Shaping a nanobody against a CBS domain-containing protein

A surface that mixes aliphatic side chains, exposed backbone and charged groups poses a chemical problem: a binder must cover the apolar patches while giving partners to the polar groups it takes out of water. The site considered here, on a CBS domain-containing protein from Methanosarcinales, was such a surface. Nothing was measured: the structures were predicted, and every statement about binding was inferred from them.

Target sequence: MPENYSDIFIRDIMTQDVIAVHEDDPVEHIFELFDKYHFNTYPVVNNEGKLTGIIDQDIMLEIIMFHRIPCTKHTHMAAVRSLGESAREIMIPHPVTISPDENLHDAADMMLKHHINRVCVVENDKLVGIISKKNIISEVYKRKEVE

Starting nanobody (VHH): QVQLVESGGGLVQAGGSLRLSCAASGNIPKNNRMGWYRQTPGSQRELVATINYIEGVPAGNTNYVDSVKGRFTISGDNAKNTVYLQMSSLKPEDTAVYYCNLFLAVVRGGPVENYWGQGTQVTVSS

In silico complex, binder last:
């Protein structure tokens, strides 16, 4: 892939209609989000719109399976999350983020390096969107068709 | 734009009751969170009670701070984008400014939208 895609900015291809979780939301609300929608990750924000964490399907599975896995296999974080009642208590804090001013290549590199499918897009400390592998693949395919 | 109109504050004797209400108007996404926070001078705003909605339907449990459980009840009329706080067995420590809050759980081409009312004073005398 010789093209560097430096002229395709994340702000132009990111998903801007994003369902977010408030850090004080009860865990039951988060289960209902995962049941209702097909997203595998939800951003967590505070009252100022600052991204404070993420919750993924793996976290929800850890909570579900806590009592079915032998105690010798529980991690410290799995035990803590299984007792949590709110998004703040179960989330992964300080997620990897990207700026809307970065380009498609920067997003793809980050996703591959960190083995993640979606990256929260943050501007001035506030959540403004999500960029996914699907967004990137669709944009590259779309540009090939214009040719 | 979203506007919040709140009412029902005032002065009440300890052991008494008040009902707060808050109506939101404007273009409100069906995925939202409404509720009440309170604040005393020199302190941060404290969550009192919230209701979450997914596609206009109450989702998950209503959420209360421990100090009001069993005394306060939050309820909503989703068709009118209105939330109520029924406050019973009031104590002097419940004295605060109560703020209506609307959190839009959807980022719509910009930062997360979070709206506050002007606040209503609740004073509980001993």
């Amino acid at each position: 892939m010789p093209e560097n895609y430096s002229d395709i900015f994340i702000r132009d291809i990111m998903t801007q209609d994003v369902i977010a979780v408030h850090e004080d939301d009860p865990v039951e609300h988060i289960f209902e989000l995962f049941d209702k929608y097909h997203f595998n990750t939800y951003p967590v924000v505070n009252n100022e719109g600052k991204l404070t964490g993420i919750i993924d399907q793996d976290i929800m599975l850890e909570i579900i399976m806590f009592h079915r896995i032998p105690c010798t296999k529980h991690t410290h974080m799995a035990a803590v999350r299984s007792l949590g009642e709110s998004a703040r208590e179960i989330m992964i804090p300080h997620p990897v983020t990207i700026s809307p001013d970065e380009n498609l290549h920067d997003a793809a590199d980050m996703m591959l390096k960190h083995h993640i499918n979606r990256v929260c897009v943050v501007e001035n400390d506030k959540l403004v969107g999500i960029i996914s592998k699907k967004n990137i693949i669709s944009e590259v395919y779309k540009r090939k068709e214009v040719e | 734009q979203v506007q919040l109109v709140e009412s029902g504050g005032g002065l009440v004797q300890a052991g008494g009751s008040l009902r707060l209400s808050c109506a939101a108007s404007g273009n409100i996404p069906k995925n939202n969170r409404m509720g009440w926070y309170r604040q005393t001078p020199g302190s941060q705003r404290e969550l009192v009670a919230t209701i979450n909605y997914i596609e206009g339907v109450p989702a998950g449990n209503t959420n209360y701070v421990d100090s009001v459980k069993g005394r306060f009840t939050i309820s909503g009329d989703n068709a009118k984008n209105t939330v109520y706080l029924q406050m019973s067995s009031l104590k002097p420590e419940d004295t605060a400014v109560y703020y209506c809050n609307l959190f839009l759980a959807v980022v719509r081409g910009g930062p997360v939208e979070n709206y506050w009312g002007q606040g209503t004073q609740v004073t509980v005398s001993s």

Numbering runs sequentially along each chain, without an antibody scheme. In the starting model, the binder's CDR1 and CDR2 loops met target D25 and the stretch from H29 to Y37, while CDR3 lay across target V18, A20, V45 and L127. Each step edited the current lead, the best design so far.

Step 1. G110Y/N114L changed two CDR3 residues: G110 grazed target L127 and V128, and N114 hydrogen-bonded to target N47. Predicted binding was much weaker, and the starting design remained the current lead. No reliable pose emerged. Crowding by tyrosine or loss of the amide's hydrogen bonds could have been responsible.

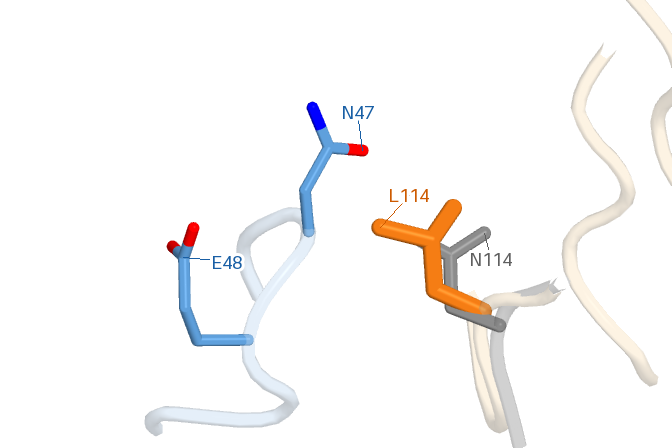
N114L overlaid on the earlier pose near target N47 and E48, with the old side chain gray, the new one orange and target residues blue. These views use one predicted model apiece and draw its polar contacts as dashes; the description keeps to bonds found in a majority of the models.

Step 2. P111L replaced a CDR3 proline that rested against target K126. Predicted affinity was lower, so proline stayed. Leucine found no lasting contact, and binder E55 lost its salt bridge to target K36, suggesting a shift that reached beyond the edited loop.

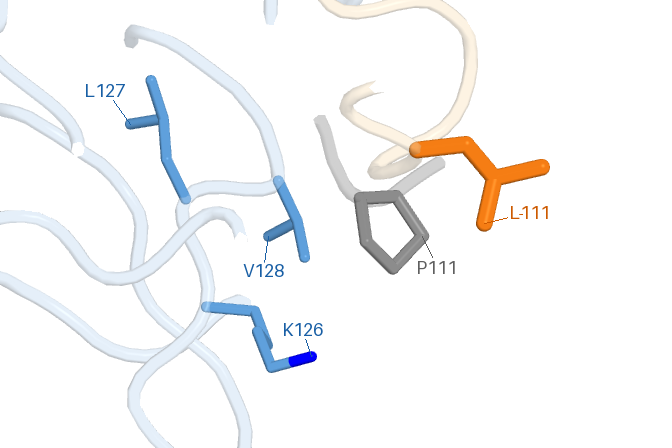
P111L beside target K126, L127 and V128.

Step 3. V107I/V112I enlarged two CDR3 valines. V107 touched target V18, L127 and V128, and V112 touched target V45 and L127. The pair gave stronger predicted binding and entered the current lead. I107 kept its partners, including a backbone hydrogen bond to V18, while I112 met target V45 and G49. Fuller apolar packing may have outweighed contacts lost at target N47, though neither edit could be credited alone.

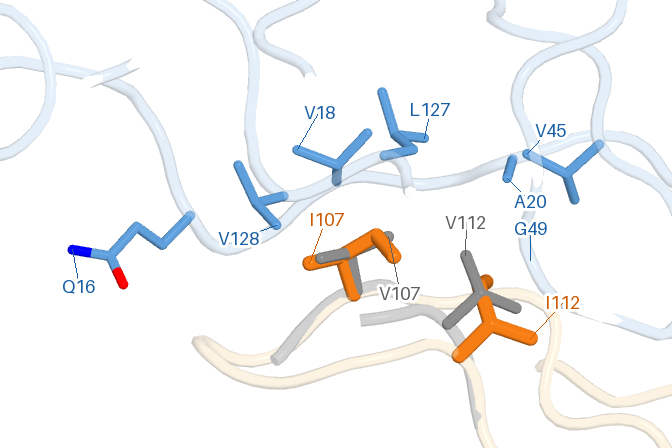
V107I/V112I among target V18, V45, G49, L127 and V128.

Step 4. P111G removed the proline ring, which by now had no consistent target partner. Predicted affinity was higher, and this design became the current lead. Glycine only brushed target L127, but I112 reached target A20, and binder N114 and W116 returned to target N47, although I107 lost its backbone hydrogen bond. A freer backbone probably let neighbouring residues settle, which leucine had not achieved.

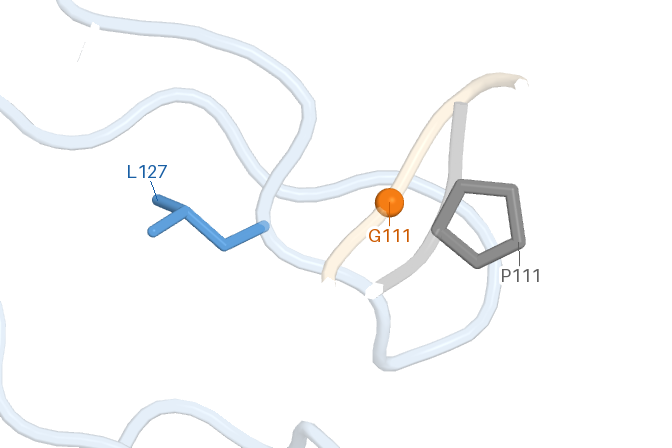
P111G next to target L127.

Step 5. I112V shortened the side chain lying against target A20 and V45. With weaker predicted binding, the variant was set aside. Valine touched target V45 and G49 but no longer A20, suggesting that isoleucine's extra carbon filled useful space in this background.

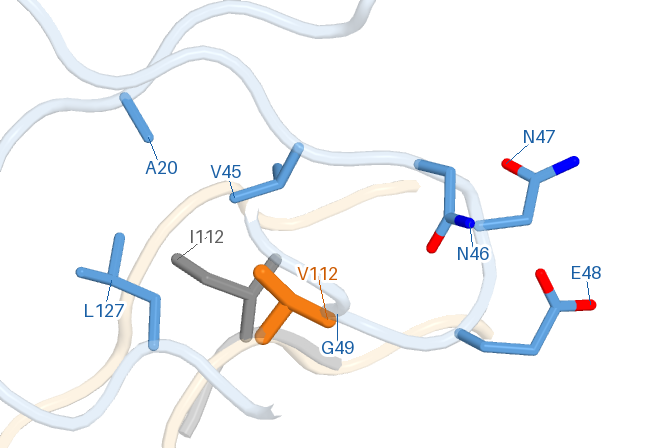
I112V near target A20, V45 and G49.

Step 6. V106N put an amide in place of a CDR3 valine that skimmed target V18 and I19. Predicted affinity was far lower, and valine was retained. Asparagine made the same marginal contacts, while binder I112 left target A20 and W116 left target N47. These shifts did not readily explain so large a loss.

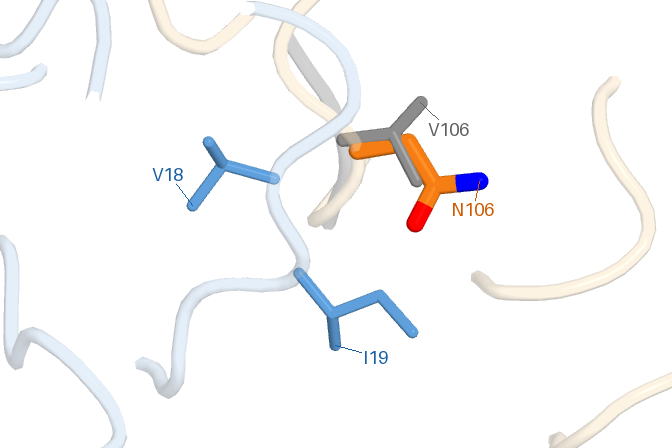
V106N alongside target V18 and I19.

Step 7. V106F/I107E altered that same valine and the isoleucine nestled against target V18, L127 and V128. The result was much weaker predicted binding, and neither edit was kept. The complex could not be placed with confidence. Burying a carboxylate in an apolar patch was a plausible cause, but phenylalanine may also have contributed.

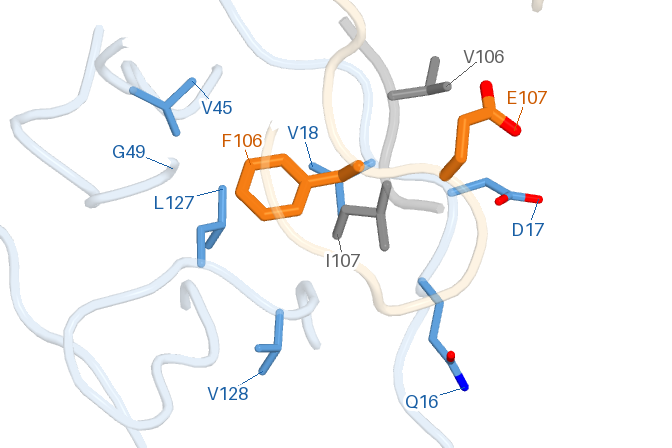
V106F/I107E near target D17, V18, L127 and V128.

Step 8. F103S removed a CDR3 aromatic ring that covered target V21, H22 and V45. Predicted affinity fell sharply, leaving the current lead unchanged. No dependable pose remained, presumably because a small, polar serine could not replace the ring's broad packing surface.

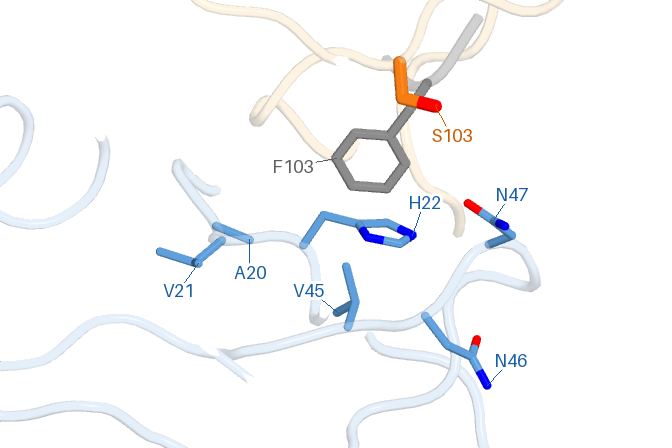
F103S facing target V21, H22 and V45.

Step 9. G110W added an indole where glycine lightly touched target L127 and V128. Binding was predicted to be much weaker, and glycine stayed. Tryptophan gained no stable partner, and binder contacts with target A20 and N47 thinned. The loop may need glycine's small size or backbone freedom here, which would also fit step 1.

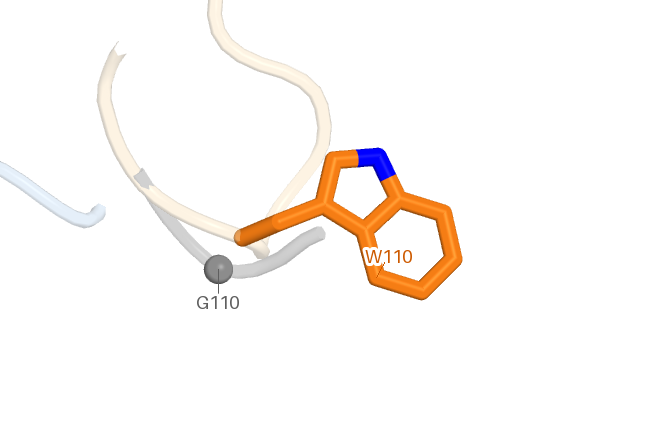
G110W, with no target residue close enough to be drawn.

Step 10. I112F introduced a ring where isoleucine met target A20 and V45. This lowered predicted affinity and was not carried forward. Phenylalanine kept both partners and added target G49 and L127, yet binder N114 and W116 stopped packing against target N47. The larger residue may have won its contacts at its neighbours' expense.

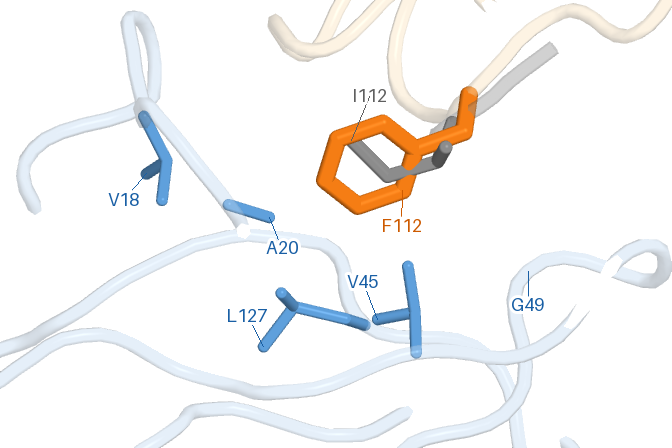
I112F among target A20, V45, G49 and L127.

Step 11. R33Y/A59R edited CDR1 and CDR2. Binder R33 lay against target H22 and formed a salt bridge with D25, whereas A59 scarcely reached target H29 and E32. Predicted binding weakened greatly, and the pair was dropped. There was no trustworthy pose to inspect; loss of the salt bridge was a likely cause, though not separable from the new arginine's effect.

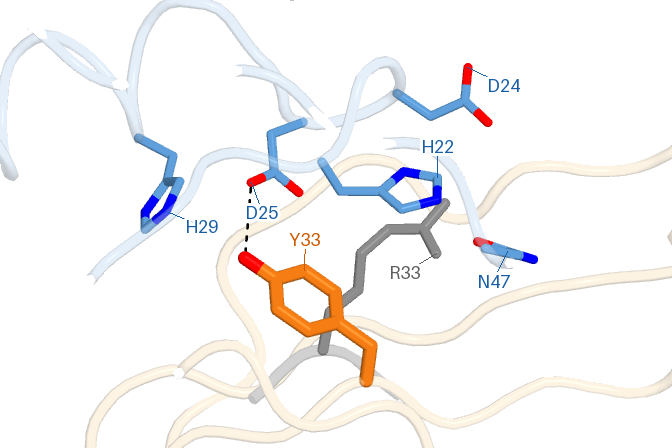
R33Y near target H22, D24 and D25.

Step 12. N31Y/E55D changed a CDR1 and a CDR2 residue, both hydrogen-bonded to target Y37. Predicted affinity was much lower, so the current lead stood. Y31 packed against target I19 and L33 and hydrogen-bonded to H29 and the A20 backbone, while D55 paired with target K36. Both bonds to Y37 were gone and CDR3 contacts shifted, apparently costing more than the new interactions returned.

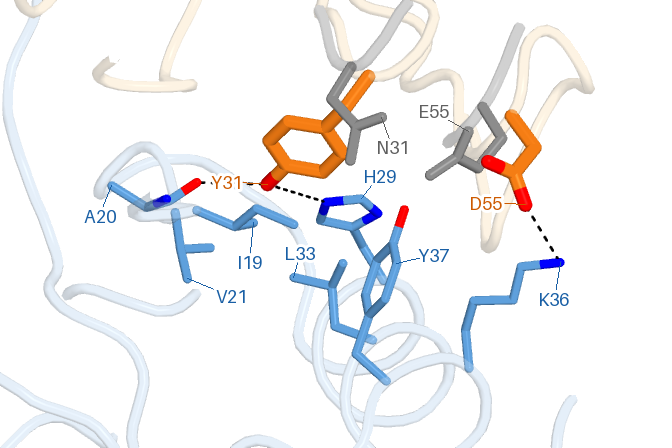
N31Y/E55D with target I19, A20, H29, L33, K36 and Y37.

Step 13. R33S changed only the binder arginine that engaged target H22 and D25. Far weaker predicted binding ruled the edit out. No convincing pose was found. This isolated the arginine's importance, probably because serine offered neither its charge nor its reach.

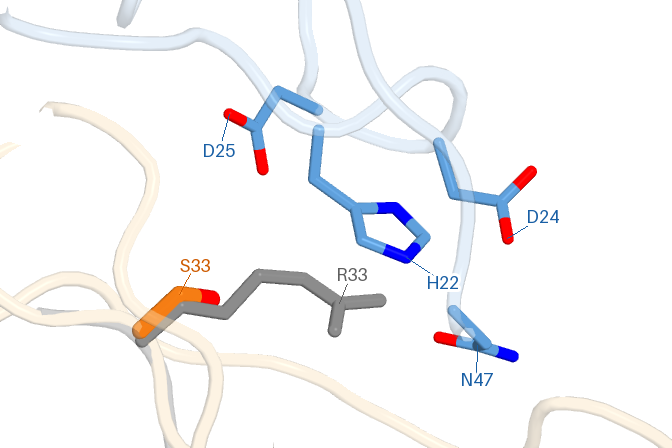
R33S overlaid on the earlier pose near target H22, D24 and D25.

Step 14. N31P/A105G replaced the asparagine bonded to target Y37 and a CDR3 alanine whose backbone paired with that of target A20. Predicted affinity declined, and both edits were discarded. G105 preserved the backbone bond, and P31 touched target I19, L33 and Y37. As in step 12, however, binder positions 31 and 55 lost their hydrogen bonds to Y37, a possible shared cause.

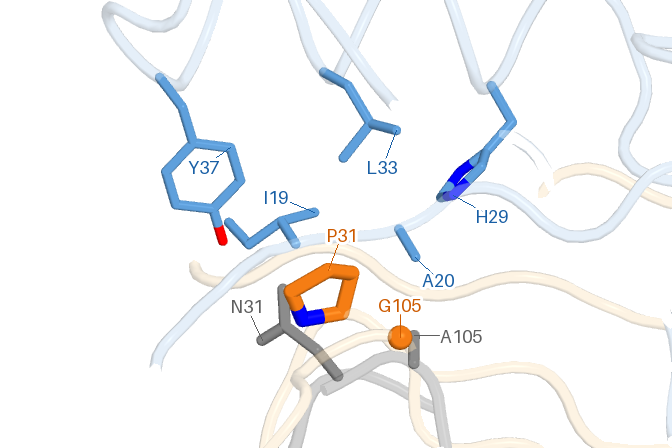
N31P/A105G near target I19, A20, L33 and Y37.

Step 15. I107L moved the branch point of the side chain contacting target V18, L127 and V128. Predicted binding was essentially unchanged, and the current lead kept isoleucine. Leucine traded target L127 for Q16 and restored the backbone bond to V18, suggesting that this patch accepted either aliphatic shape.

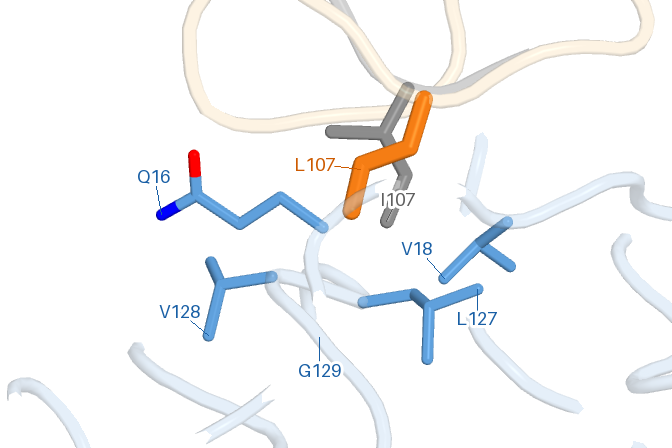
I107L beside target Q16, V18, L127 and V128.

Step 16. R33N/I54Q substituted amides for the arginine paired with target D25 and the CDR2 isoleucine lying across target H29, E32, L33, K36 and Y37. Predicted affinity dropped steeply, and the variant was rejected. Its pose was uncertain. Given step 13, losing arginine might have sufficed, so the effect of I54Q remained unresolved.

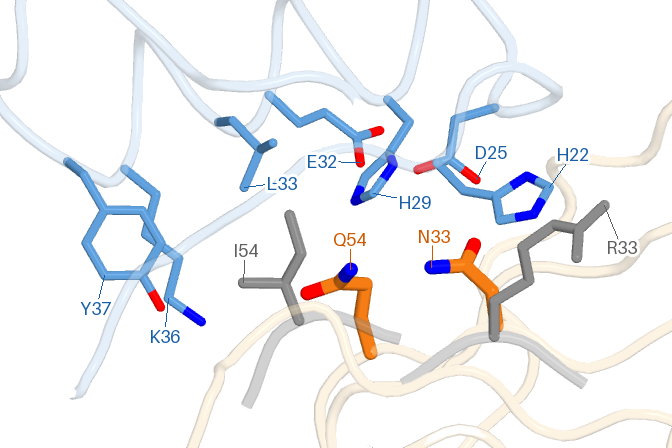
R33N/I54Q with target D25, H29, E32, L33, K36 and Y37.

Step 17. I112V/N114V placed valines where isoleucine touched target A20 and V45 and asparagine hydrogen-bonded to the backbone of target N47. Predicted binding was stronger, making this the current lead. V112 retained V45, V114 rested against N47, and the binder's framework Y37 gained a hydrogen bond to N47. Binder N31 and F103 also reached target I19 and A20, respectively. Since I112V alone had been unfavorable in step 5, the gain pointed to N114V, whose compact apolar side chain may have seated the interface better.

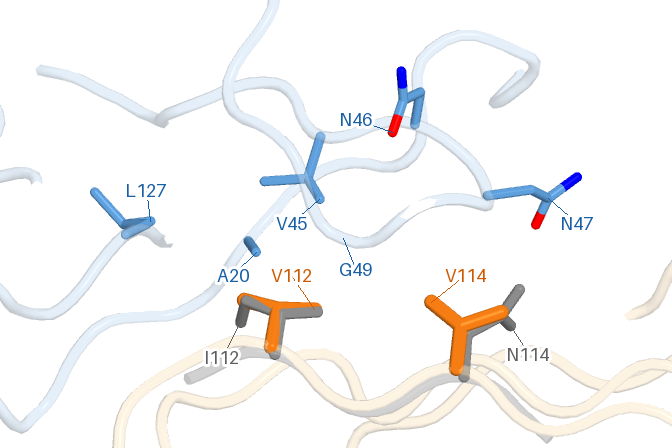
I112V/N114V near target A20, V45 and N47.

The best design overall came from step 17. It differed from the start by V107I/P111G/N114V, with far higher predicted affinity and a confidently modelled interface.

Final sequence: QVQLVESGGGLVQAGGSLRLSCAASGNIPKNNRMGWYRQTPGSQRELVATINYIEGVPAGNTNYVDSVKGRFTISGDNAKNTVYLQMSSLKPEDTAVYYCNLFLAVIRGGGVEVYWGQGTQVTVSS

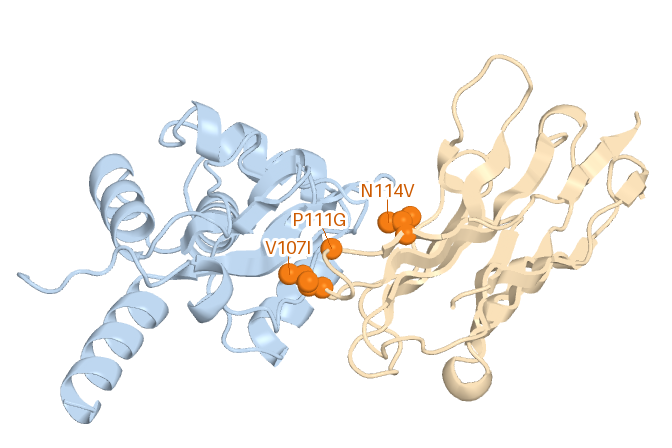
The whole final complex, with the target pale blue, the binder pale orange and side chains that differ from the start as orange spheres.

For this target, the predictions favored a largely apolar CDR3 beside specific polar contacts. They preferred binder F103 over target A20, V21, H22 and V45, isoleucine or leucine at 107 against target V18 and V128, and valine at 114 against target N47. Position 112 suited a branched aliphatic residue on target V45: isoleucine was better alongside N114, and only valine was tried alongside V114. Glycine was preferred at 110 and 111, and valine at 106, despite their sparse contacts.

Outside CDR3, the predictions favored binder R33 paired with target D25, and N31 and E55 hydrogen-bonded to target Y37. Binder I54 on the target helix and the backbone bond from A105 to target A20 also persisted, although neither was tested alone. The changes to avoid were removing R33 or F103, adding aromatic bulk at 110 or 112, and placing asparagine at 106 or, less certainly, a charge at 107. Added contacts did not ensure stronger predicted binding when established ones were displaced.